A helical minibinder against RadC

This site on RadC, a DNA repair protein from Sphingobium, sets nonpolar helical side chains beside charged residues and exposed loop backbone. A binder has to cover the greasy surface while leaving the polar groups either a partner or access to water.

Target sequence: MEGVFNLFTGLRHERIHFLFFDERGEARGNLYFDGCINAAQFDLALVLRSALLRDASSIVVAHNHPGGRPEPSSADVASTLRIIEACKMVGISCSDHLIVAAHNIFSFREQGLM

Starting minibinder, 94 residues: DEERRAQRRLEKALDDVVRLLEAGSIRGVFDALERYGVDLDPSDPRARPLKRLIKFLGREAAAKGLISAEKVEDILDAKNLPEFLRDLAEEAAR

The two are predicted to dock like this:
């Protein structure tokens, strides 16, 4: 959790990270895209391919709201559902989606949204 | 060199399969897996991500009753992978 803030230090724009983990929870790298979280700003096929090539069993999604609130927008919710379904298609789990705003984090899993 | 070419083929195979899954083209997924599986050296560790995906999809098909779970395990461990992928593609197309 604390290390996730470092992904967004100094950014004035939205960025989305896909963090890859193996079945023991060990990090297997990450991939990121700049821009809004909607489908037009990231390539899910590339994300899933990268996860498979890195032998990941799970993905954590993290993105920021520069100068905003940590609560998800409706687009954030919709994109999260799309990511979850895409992960299921290839046998990978989406463990959580974290939204970072300044020093605050919103967790989809902690809030019961996934 | 030969390692780079093999890696690029694997990356393309995974990309094609994932994009076909996203498009909902089940027939296309298994046709692509059959095509790439014919060229797959079963002992090459670089093929592990594609074999993992094939195994997952075969087990999903078995869970839905399209093929037996016992047959999936036997075929995925055997040298008859191209025939298995063709049969799975035909069942998925129904």

The binder meets the site with helices 1 and 3. Each step edits the parent, the best design so far, and residues belong to the binder unless assigned to the target. Every structure and outcome here is computed, and none is measured.

1. Q7V/R19L/R52V/F56S scores far below the parent, with no reliable bound pose. The edits remove the salt bridges from R19 to target D43 and from R52 to target D55, along with the F56 ring that rests on target V90 and G91. These losses cannot be weighed separately here.

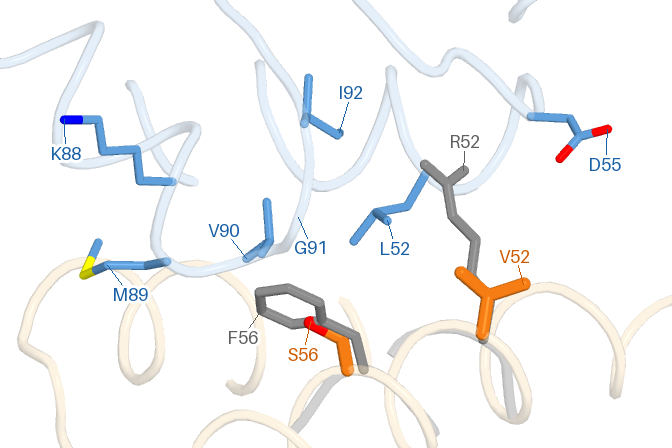
R52V/F56S overlaid on the parent's pose near target D55, V90 and G91, with old side chains gray, new ones orange and target residues blue. Here and below, any dashes link polar atoms that lie close in one sampled model; the description keeps to bonds found in a majority of the models.

2. V18F scores above the parent and is carried forward. On helix 1, the ring meets target A45 and L48 as valine does, and probably buries more nonpolar surface. The gain comes even though R19 loses its bridge to target D43 and E11 leaves target L53.

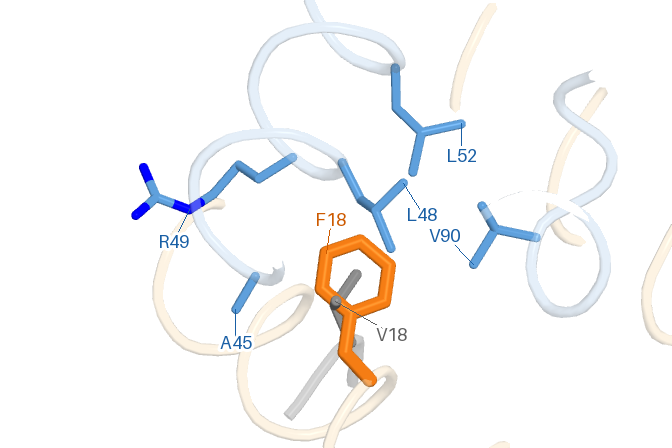
V18F beside target A45, L48 and L52.

3. F56S alone falls far below the parent. The helix 3 phenylalanine covers target M89, V90 and G91, whereas the serine variant finds no convincing placement. A small polar side chain presumably cannot replace that hydrophobic cover.

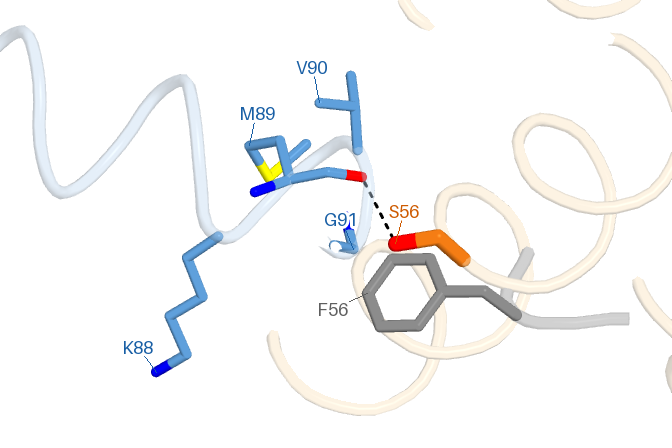
F56S beside target M89, V90 and G91.

4. With Q7Y/F18Y/E22V/R52Q, the design scores far below the parent and its pose is uncertain. Tyrosine brings a hydroxyl to the nonpolar contact with target A45 and L48, and glutamine lacks the charge that pairs R52 with target D55. Either could contribute.

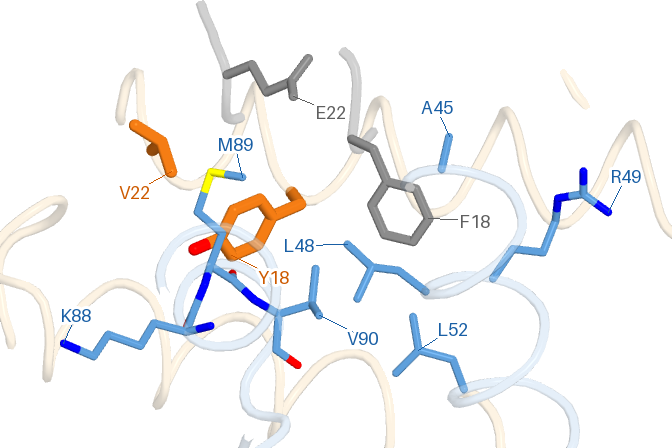
F18Y/E22V overlaid on the parent's pose near target A45, L48 and M89.

5. Q7M/L21V/R52E also lands far below the parent, without a dependable pose. Valine shortens the side chain facing target M89, but the likelier liability is the charge reversal at position 52, which would set an acid against target D55.

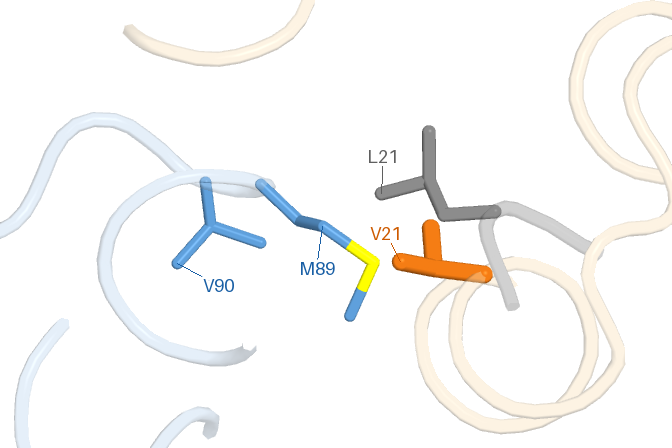
L21V overlaid on the parent's pose near target M89 and V90.

6. L21S/R52N/L53F/F56K scores far below the parent, and no clear complex emerges. L21, L53 and F56 together cover target M89 and V90. Two become polar and the third grows, while the bridge to target D55 is also removed.

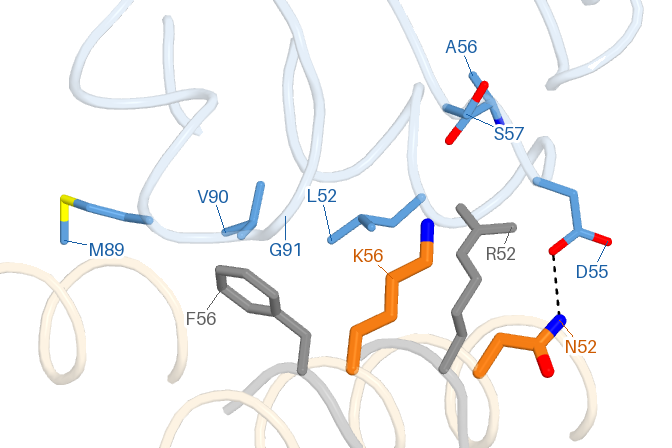
R52N/F56K beside target D55, A56, M89 and V90.

7. E22F/R52S/F56Q comes in far below the parent, with its placement unresolved. A ring at position 22, which adjoins target M89, evidently fails to offset the loss of the arginine and phenylalanine on helix 3.

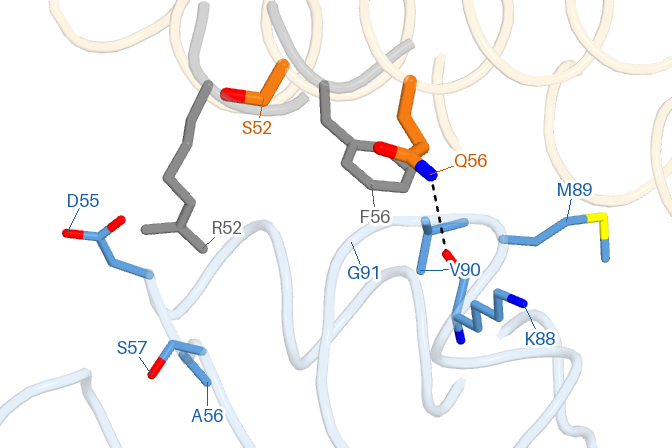
R52S/F56Q beside target D55, M89 and V90.

8. E11Y/D15I/F18V/R52E scores far below the parent and yields no trustworthy pose. In the parent, E11 and D15 both form salt bridges with target R49. The edits remove that pair, reverse the charge facing target D55 and undo step 2, so no single cause stands out.

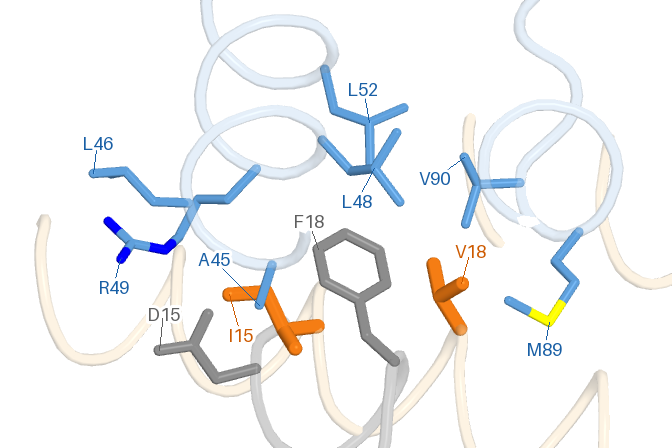
D15I/F18V overlaid on the parent's pose near target A45, L48 and R49.

9. E11P takes the design far below the parent, leaving the pose undefined. Proline cannot form the glutamate's bridge to target R49, and its lack of a backbone amide hydrogen may also disturb helix 1.

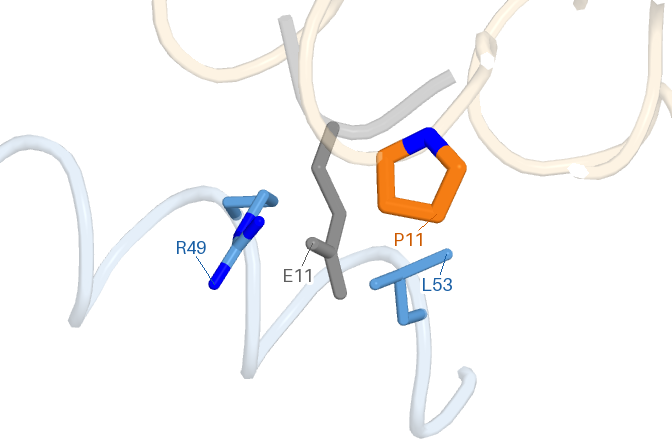
E11P beside target R49 and L53.

10. F18V/D31E/F84D scores below the parent. Valine still touches target A45 and L48, and a cost for shrinking the ring would agree with step 2. Positions 31 and 84 make no lasting target contact, though replacing F84 with an acid might weaken the binder's fold.

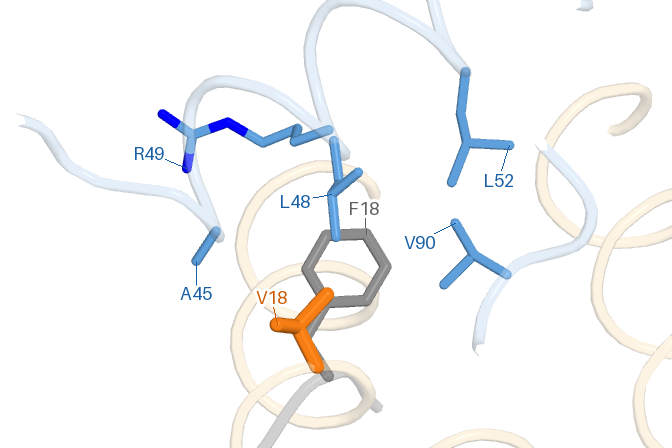
F18V beside target A45, L48 and L52.

11. For L10A/L21F/L57M, the result is far below the parent, with no settled pose. Alanine trims the side chain lying against target L53, while the other edits reshape the surface facing target M89. Lost packing and crowding are both plausible.

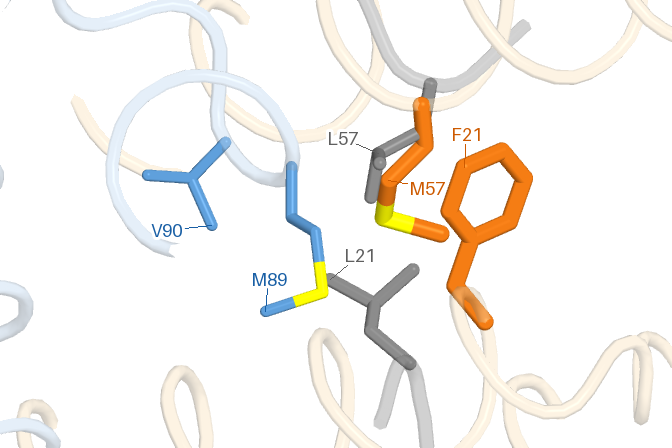
L21F/L57M overlaid on the parent's pose near target M89 and V90.

12. E11W scores far below the parent and cannot be placed reliably. Tryptophan fits a helix much better than proline, so this result and step 9 together suggest that the glutamate itself, through charge or size, suits the space beside target R49.

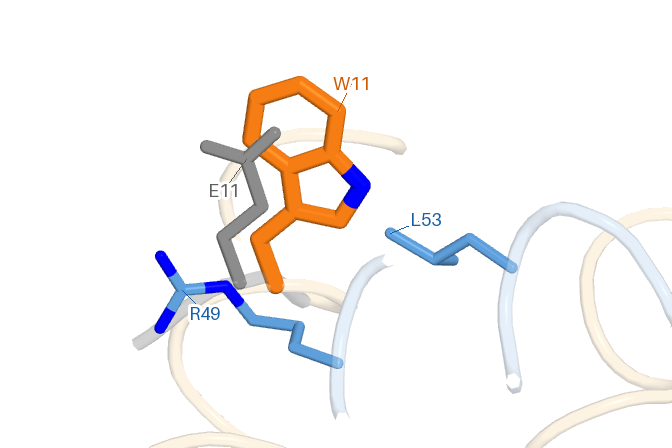
E11W beside target R49 and L53.

13. L21V on its own scores below the parent. Valine touches target V90 as well as M89, and R19 regains its bridge to target D43. However, L10 leaves target L53 and D15 loses its bridge to target R49, suggesting a less favorable seating of helix 1.

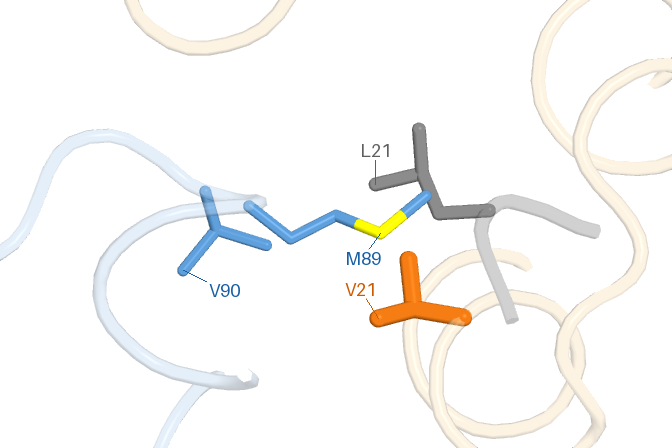
L21V beside target M89 and V90.

14. E11L/L14P/L21M ends far below the parent, lacking a credible pose. The acid at position 11 is gone again, and a potentially helix-breaking proline replaces L14, which lies against target R49 and L53.

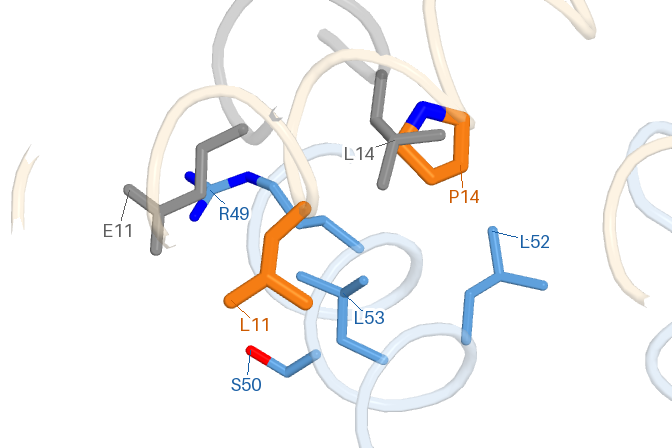
E11L/L14P overlaid on the parent's pose near target R49, L52 and L53.

15. E34A scores above the parent and is kept. Neither residue at this helix 2 position makes steady contact with the target, so the contacts do not explain the gain.

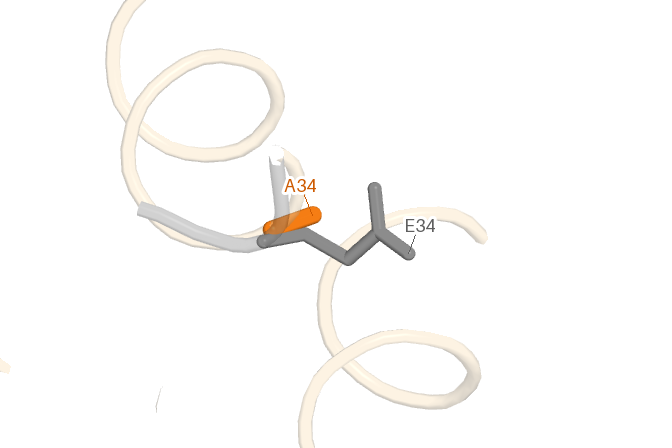
E34A, with no target residue close enough to be drawn.

16. Q7E/L10E/F18I/G37A rises above the parent, and all four edits are retained. Isoleucine keeps contact with target A45, L48 and R49 but gives up target L52 and V90, which the ring reaches in this parent. L14 and P49 now cover target L52. E10 only grazes target L53, E11 loses its bridge to target R49, and E7 and A37 make no steady contact. The gain belongs to the set as a whole.

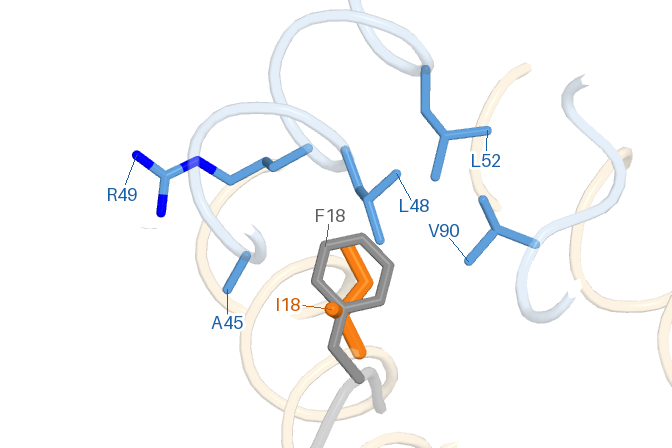
F18I beside target A45, L48, R49 and V90.

17. L21G/E22Q/L57R scores above the parent and is adopted. Glycine nearly abandons the leucine's contact with target M89, but Q22 now rests against that methionine and R57 hydrogen-bonds to its backbone, where their predecessors only brush it. The binder shifts, so that E10 replaces D15 as the salt-bridge partner of target R49 and I18 leaves target A45. Removing bulk at position 21 may permit this seating, although no edit is isolated.

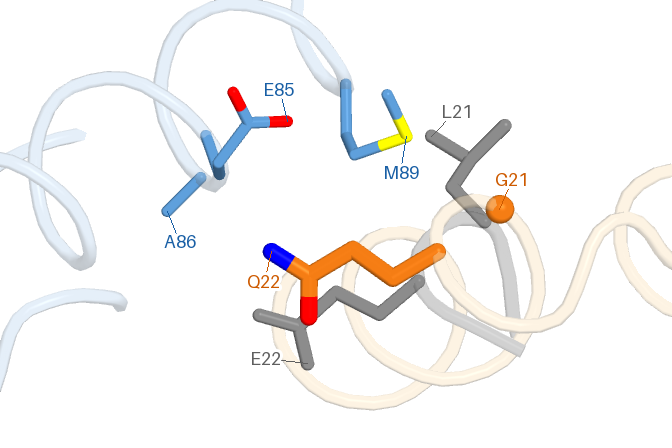
L21G/E22Q near target E85, A86 and M89, with the old binder overlaid on the new pose.

The design from step 17 is the best overall. It carries Q7E/L10E/V18I/L21G/E22Q/E34A/G37A/L57R, scores far above the start and has a confidently predicted interface.

Final sequence: DEERRAERREEKALDDVIRLGQAGSIRGVFDALARYAVDLDPSDPRARPLKRLIKFRGREAAAKGLISAEKVEDILDAKNLPEFLRDLAEEAAR

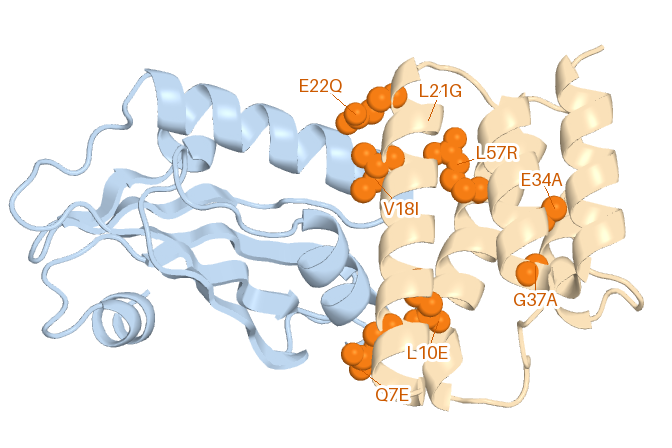
The final complex, with the target pale blue, the binder pale orange and side chains that differ from the start as orange spheres.

The predictions favor hydrophobic cover over target M89, V90 and G91. F56 has the clearest support, and L14, I18 and L53 complete the patch. Position 18 accommodates phenylalanine or isoleucine in the improved designs. At the edges of the patch, the favored design uses arginines to reach exposed backbone: R57 to target M89, R48 to target L53, and R52 to target L52 and A56, next to target D55. Every variant lacking R52 scores far lower, though each also carries other edits.

On helix 1, the predictions favor acidic side chains around target R49, with glutamate retained at position 11 even as the salt bridge passes to E10. They disfavor serine at position 56, proline or tryptophan at 11 and, less certainly, other polar replacements for F56 or an acid facing target D55. Position 21 needs to be judged with its neighbors, since valine alone lowers predicted binding while glycine is accepted alongside Q22 and R57.